Student: The target is a cold-shock protein from an unclassified Bradyrhizobium: MPIARVTFVNQNRGFGFLRPESERDADLFFPVSNVVTDFDSIEVGDRVDYETLHDDRKPVGRQSKAVAVRVIGR

The starting nanobody, with both chains numbered sequentially: QVQLQESGGGLVQAGGSLRLSCAASAAIDSFDLMGWYRQAPGKERAAAAAASDGLTYYAADSVKGRFTISRDNAKNTVYLQMNSLKPEDTAVYYCAALIVGGGEKDYWGQGTQVTVSS

The predicted pose of the binder on its target:
């Protein structure tokens, strides 16, 4: 199960970014609808597990996003 | 430019239902997030319900179980079904479509008034 840290949250607009712990990849976008735990309580620095969804129809740079995002701890 | 056209707002008694529609001038699966935001008098605009291309959606705690968002990609339209309406649901409801990565852009409709009387 991939693990990441939450690096950004905008509660009012309903999205965030996470950074994978096992890789030096760029932040991965997650919309509020993809959080299976409580999005309203998610904070920067939270540890999450997640899955990646890829969509070739989106422009390069926006083709991947996190889904099934779950807070697992600090 | 993306244009969003809202419809379905109005005056309704408490306990009633309304369905809002938002027709987009572009394919809605091209956005990172699309949904309904509301602004009550004297309050900040905040997400009420939002969805991406997945099957799940977000609903704020204050409307969870009462509001349901759905999407029709073939019609480029997003819907908000509002049930068991309460006076505190009174607000201007905005449809919005967000592009977050790659040159962020937020597109907003003009807003539709929902007024819930007791």
């Amino acid at each position: 199960m991939p693990i990441a840290r939450v690096t950004f949250v905008n509660q009012n607009r309903g999205f965030g970014f996470l950074r994978p712990e096992s890789e030096r990849d760029a932040d991965l976008f997650f919309p509020v609808s993809n959080v299976v735990t409580d999005f309203d309580s998610i904070e920067v620095g939270d540890r999450v597990d997640y899955e990646t969804l890829h969509d070739d129809r989106k422009p390069v740079g926006r083709q991947s996003k996190a889904v099934a995002v779950r807070v697992i701890g600090r | 430019q993306v244009q969003l056209q809202e419809s379905g707002g109005g005056l309704v008694q408490a306990g009633g239902s309304l369905r809002l529609s938002c027709a987009a001038s572009a394919a809605i699966d091209s956005f990172d997030l699309m949904g309904w935001y509301r602004q009550a008098p004297g309050k900040e605009r905040a997400a009420a319900a939002a969805a991406s291309d997945g099957l799940t959606y977000y609903a704020a705690d204050s409307v969870k179980g009462r509001f349901t968002i759905s999407r029709d990609n073939a019609k480029n339209t997003v819907y908000l079904q509002m049930n068991s309406l309460k006076p505190e649901d009174t607000a201007v409801y905005y449809c919005a479509a967000l592009i977050v990565g790659g040159g962020e852009k937020d597109y907003w409709g003009q807003g539709t008034q929902v007024t819930v009387s007791s």

Tutor: All structures and binding effects here come from computation, not measurement.

Student: The first trial is Ala59Lys, in the binder's CDR2, where alanine makes no steady target contact. Would this variant be preferred over the starting design?

Tutor: Yes, it is predicted to bind better and becomes the reference. Lys59 packs against target Asp40 and forms a salt bridge, which probably explains the gain. The pose also shifts: binder Ala47 gains a backbone hydrogen bond with target Asn12, and binder Asp53 settles against target Leu53 and Lys65.

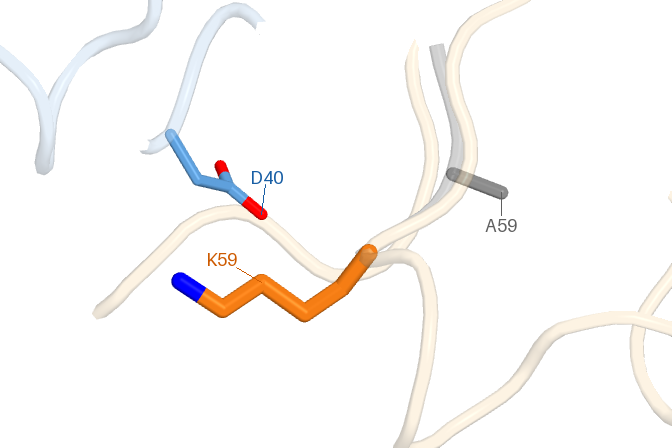
Ala59Lys beside target Asp40, with the old side chain gray, the new one orange and target residues blue. The close-ups each come from a single predicted structure, whose polar contacts are dashed; the description keeps to bonds found in a majority of the models.

Student: In CDR1, Asp32 rests on target Phe29 and forms salt bridges with Lys58 and Arg62; in CDR2, Thr56 grazes target Ser33. Could Asp32Thr/Thr56Val give a tighter hold?

Tutor: No, the predicted hold is far looser, with no reliable pose. Losing the negative charge beside basic target residues is a plausible cause, though the valine may contribute.

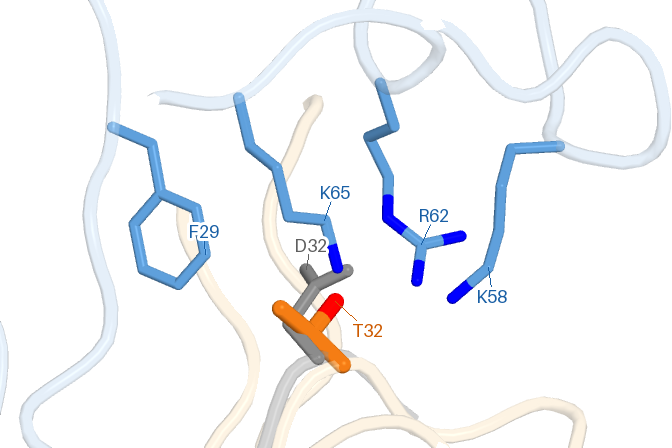
Asp32Thr laid onto the reference pose, near target Phe29, Lys58, Arg62 and Lys65.

Student: Binder Asp53 contacts target Leu53 and pairs with Lys65, while binder Lys59 pairs with target Asp40. Does Asp53Glu/Lys59Tyr retain less affinity?

Tutor: Yes, far less is predicted, and the placement is uncertain. Tyrosine cannot keep the salt bridge, and glutamate may be too long despite preserving the charge.

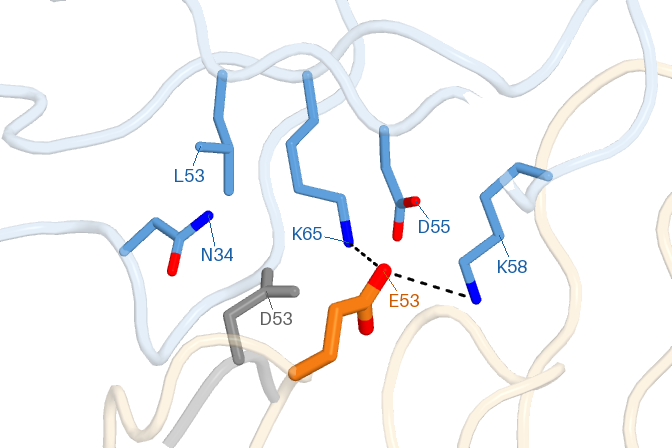
Asp53Glu near target Leu53, Asp55, Lys58 and Lys65.

Student: Leu33 in CDR1 lies against target Gly14, Pro31 and Val32, and Asp106 in CDR3 forms a salt bridge with target Arg13. Does Leu33Val/Asp106Gln impair binding?

Tutor: Yes, severely in the prediction, which finds no dependable pose. Valine shortens a hydrophobic contact and glutamine removes a charge; either could matter.

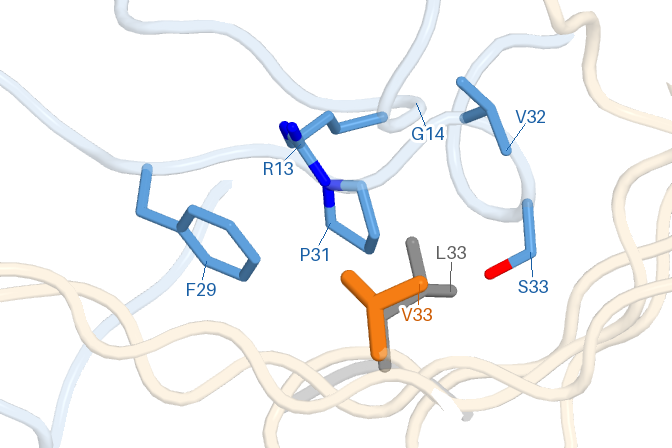
Leu33Val near target Gly14, Pro31 and Val32.

Student: Judge Phe31His/Leu55Tyr. The backbone of binder Phe31 hydrogen-bonds to target Lys58, and binder Leu55 sits against target Ser33 and Asn34. Does binding drop?

Tutor: Yes, predicted binding drops sharply, leaving the pose unresolved. Tyrosine may be too bulky there. Histidine could keep a backbone bond, so the contacts don't reveal its role.

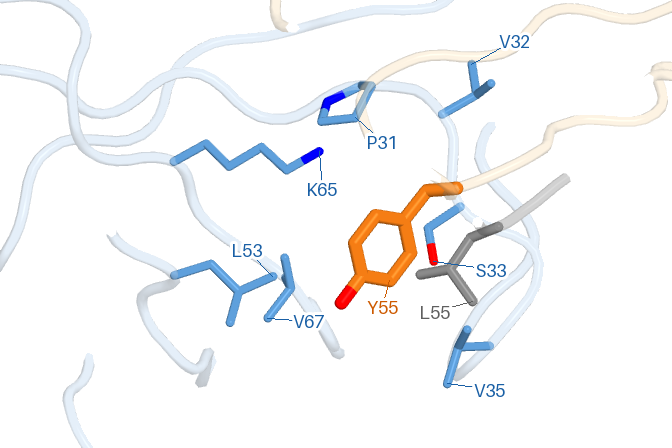
Leu55Tyr near target Pro31, Val32 and Ser33.

Student: How does Leu33Tyr alone compare with the reference, whose leucine meets target Gly14, Pro31 and Val32?

Tutor: It falls short in predicted affinity and has no convincing pose. This isolates position 33, suggesting that a large ring with a hydroxyl suits that patch less well than leucine.

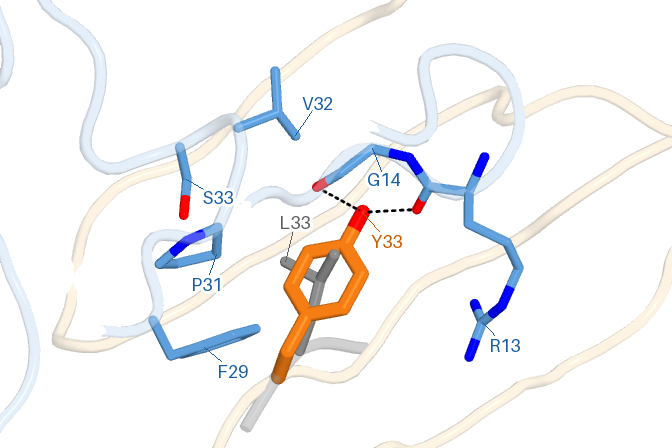
Leu33Tyr near target Gly14, Pro31 and Val32.

Student: Ala50 in CDR2 only brushes target Val32 and Ser33. Would Ala50Gly be preferred?

Tutor: No, the reference is predicted to bind better, and the variant's placement is unclear. Such light contact hardly explains that; glycine may loosen the binder's own structure.

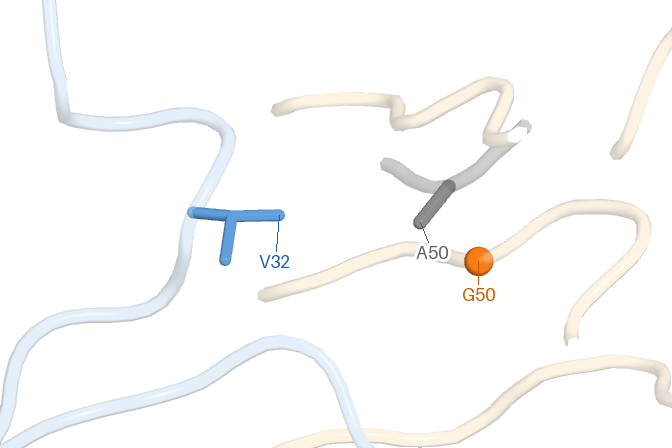
Ala50Gly beside target Val32.

Student: In the reference, binder Tyr58 has no lasting target contact, while Lys59 pairs with target Asp40. Could Tyr58Ala/Lys59Ala tighten the hold?

Tutor: No, a looser hold is expected, with no trustworthy pose. Undoing the salt bridge is the likely cost, though tyrosine might also support the loop.

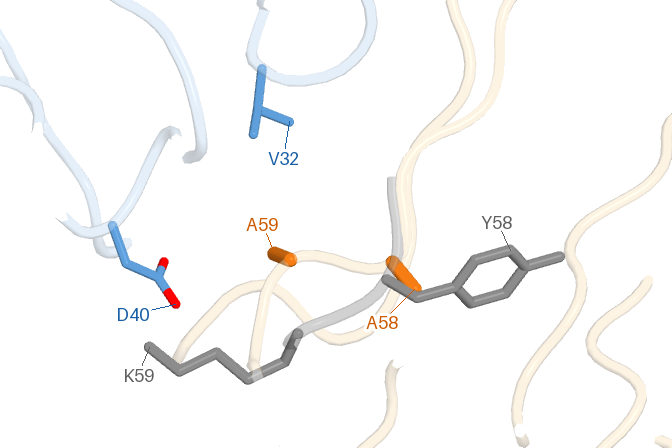
Tyr58Ala/Lys59Ala near target Val32 and Asp40.

Student: Leu33Arg/Asp106Glu replaces the leucine on target Gly14, Pro31 and Val32 and the aspartate paired with target Arg13. Does it retain less affinity?

Tutor: Yes, much less by prediction, and no pose is well supported. Glutamate keeps its charge, so I suspect arginine on a nonpolar patch, but neither change is isolated.

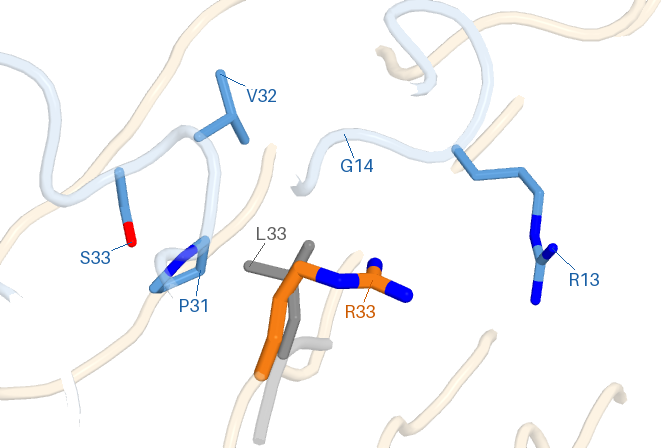
Leu33Arg near target Arg13, Gly14, Pro31 and Val32.

Student: Leu33Ile/Gly101Phe changes that same leucine and a CDR3 glycine that just reaches target Arg62. Does it impair binding?

Tutor: Yes, modelled binding is impaired and the pose is doubtful. Isoleucine is equally hydrophobic but branches earlier, so shape may matter at 33. Alternatively, phenylalanine may crowd or stiffen the loop.

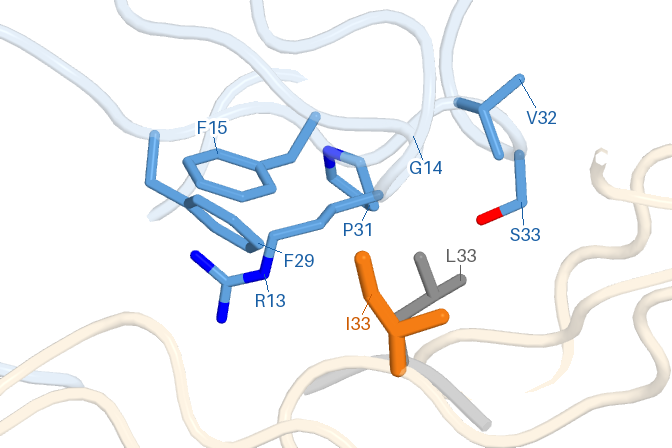
Leu33Ile near target Gly14, Pro31 and Val32.

Student: Judge Lys59Ala/Lys105Thr. Binder Lys59 pairs with target Asp40, while Lys105 in CDR3 makes no steady contact. Does binding drop?

Tutor: Yes, it is predicted to drop, without a settled pose. Threonine's share is unknown, but the result again fits a useful salt bridge at 59.

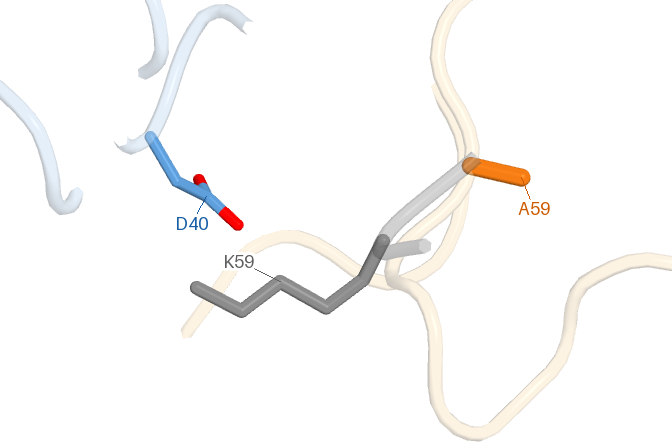
Lys59Ala beside target Asp40.

Student: In CDR3, Gly102 has no regular target contact and Glu104 forms a salt bridge with target Arg13. How does Gly102Arg/Glu104Leu compare?

Tutor: It far outperforms the reference in predicted affinity, and both changes carry forward. Arg102 packs against target Pro59, and Leu104 against target Phe15 and Phe17. Covering those aromatic rings plausibly outweighs the lost salt bridge, though the credit cannot be divided.

Elsewhere, binder Asp32 trades target Arg62 for Lys65, and binder Tyr37 and Ser52 gain hydrogen bonds to target Arg13 and Ser33, respectively. Binder Ser30 loses its bond to target Arg62, and binder Leu33 leaves target Gly14.

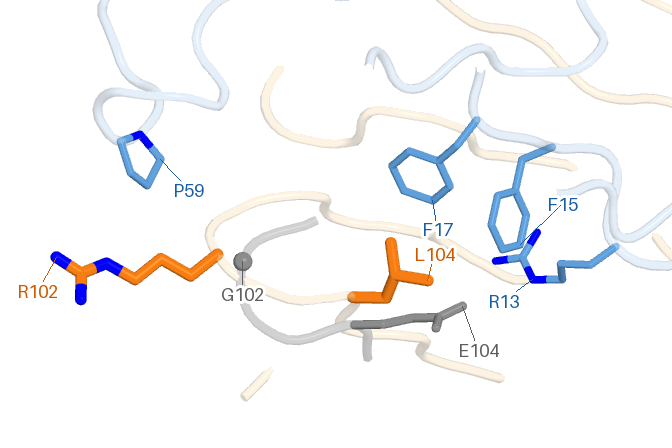
Gly102Arg/Glu104Leu near target Arg13, Phe15, Phe17 and Pro59.

Student: In CDR2, Leu55 now touches target Ser33, while Tyr57 lies on target Val32 and Ser33 and hydrogen-bonds to Asp40. Would Leu55Asn/Tyr57Trp be preferred?

Tutor: Yes, it is predicted to bind better and becomes the reference. Asn55 stays against target Ser33 and adds a hydrogen bond to Asn34. Trp57 keeps the packing but not the Asp40 bond, and binder Arg102 leaves target Pro59. A compact amide may suit this polar spot, and tryptophan's broader ring may also help.

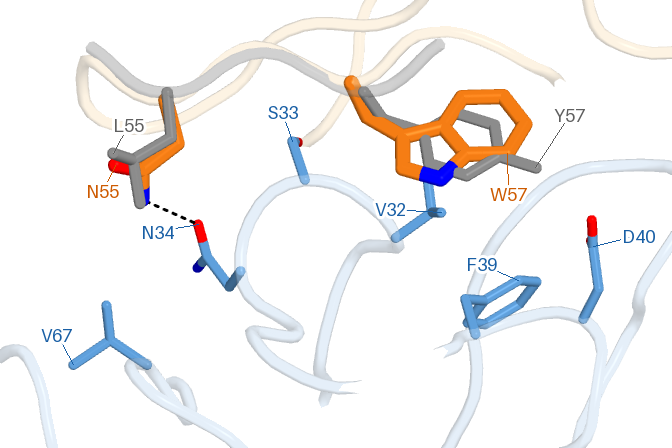
Leu55Asn/Tyr57Trp near target Val32, Ser33, Asn34 and Asp40.

Student: Binder Lys59 still pairs with target Asp40, and Leu98 in CDR3 rests on target Phe15 and Phe29. Could Lys59Asn/Leu98Glu give a tighter hold?

Tutor: No, the computed hold is much looser, with no credible pose. The pair removes a salt bridge and puts a charge against aromatic rings, and both are probably costly.

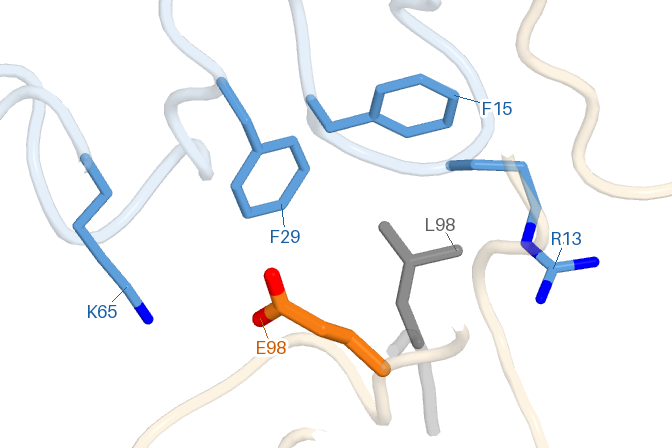
Leu98Glu near target Arg13, Phe15 and Phe29.

Student: Asp32His/Leu98Phe changes that leucine and the binder aspartate that touches target Phe29 and pairs with Lys58 and Lys65. Does it retain less affinity?

Tutor: Yes, far less is expected, and the placement is unreliable. Histidine gives up the negative charge, as threonine did. Phenylalanine is hydrophobic but may not fit leucine's space.

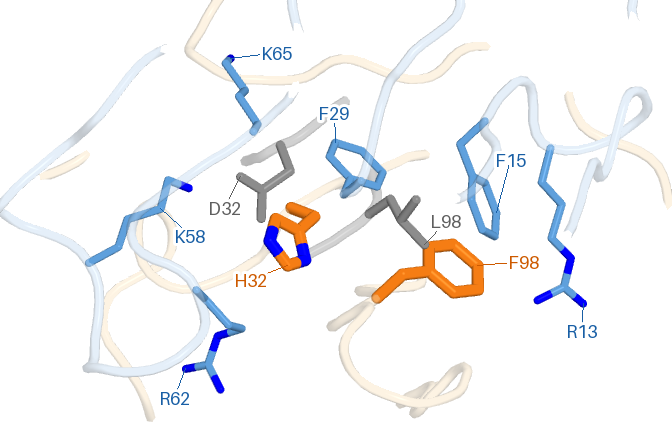
Asp32His/Leu98Phe near target Phe15, Phe29, Lys58 and Lys65.

Student: In CDR3, Ala97 hydrogen-bonds through its backbone to target Arg13, and Asp106 packs against that arginine and forms a salt bridge. Does Ala97Val/Asp106Asn impair binding?

Tutor: No, predicted binding stays about the same, so the reference stands. Val97 keeps the backbone bond, and Asn106 hydrogen-bonds to Arg13 instead of pairing charges. The charge at 106 seems dispensable here, which hints that the earlier losses with glutamine and glutamate came from their extra length or the accompanying changes at 33.

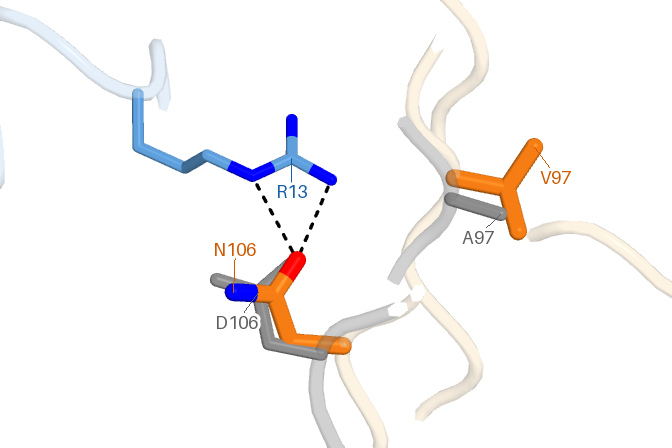
Ala97Val/Asp106Asn beside target Arg13.

Student: Which design is best overall?

Tutor: The one carrying Leu55Asn/Tyr57Trp/Ala59Lys/Gly102Arg/Glu104Leu, which is predicted to bind far better than the start and has a confidently modelled interface.

Its sequence is: QVQLQESGGGLVQAGGSLRLSCAASAAIDSFDLMGWYRQAPGKERAAAAAASDGNTWYKADSVKGRFTISRDNAKNTVYLQMNSLKPEDTAVYYCAALIVGRGLKDYWGQGTQVTVSS

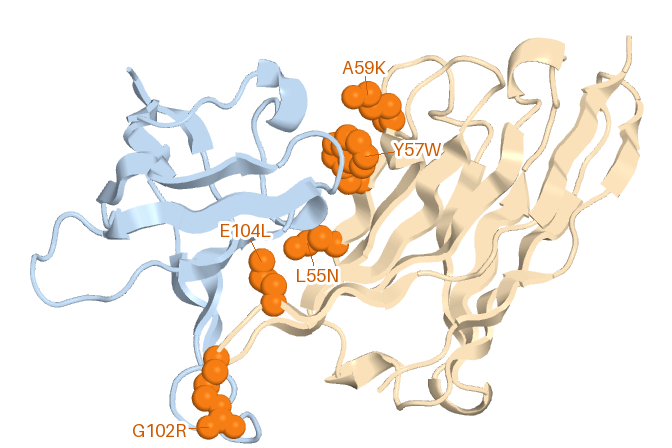
The final complex, with the target pale blue, the binder pale orange and side chains that differ from the start as orange spheres.

Student: What does this target want from a binder?

Tutor: The predictions favor hydrophobic side chains over the target's Phe15, Phe17 and Phe29, supplied by binder Leu98, Val100 and Leu104. Alongside them, binder Leu33 covers target Pro31, and binder Trp57 covers target Val32 and Ser33.

Around that core, they favor complementary charges: binder Lys59 for target Asp40, binder Asp32 for target Lys58 and Lys65, and binder Asp53 for that same Lys65. Small polar residues, binder Ser52 and Asn55, suit target Ser33 and Asn34. Target Arg13 is held by binder Tyr37, Trp108, the backbone at 97, and aspartate or apparently asparagine at 106.

They argue against tyrosine at binder position 33, glycine at 50 and giving up Lys59. With less certainty, since those changes came in pairs, they also discourage other replacements for Leu33, losing the charge at 32, lengthening Asp53, a ring at 55, and a charge or ring at 98.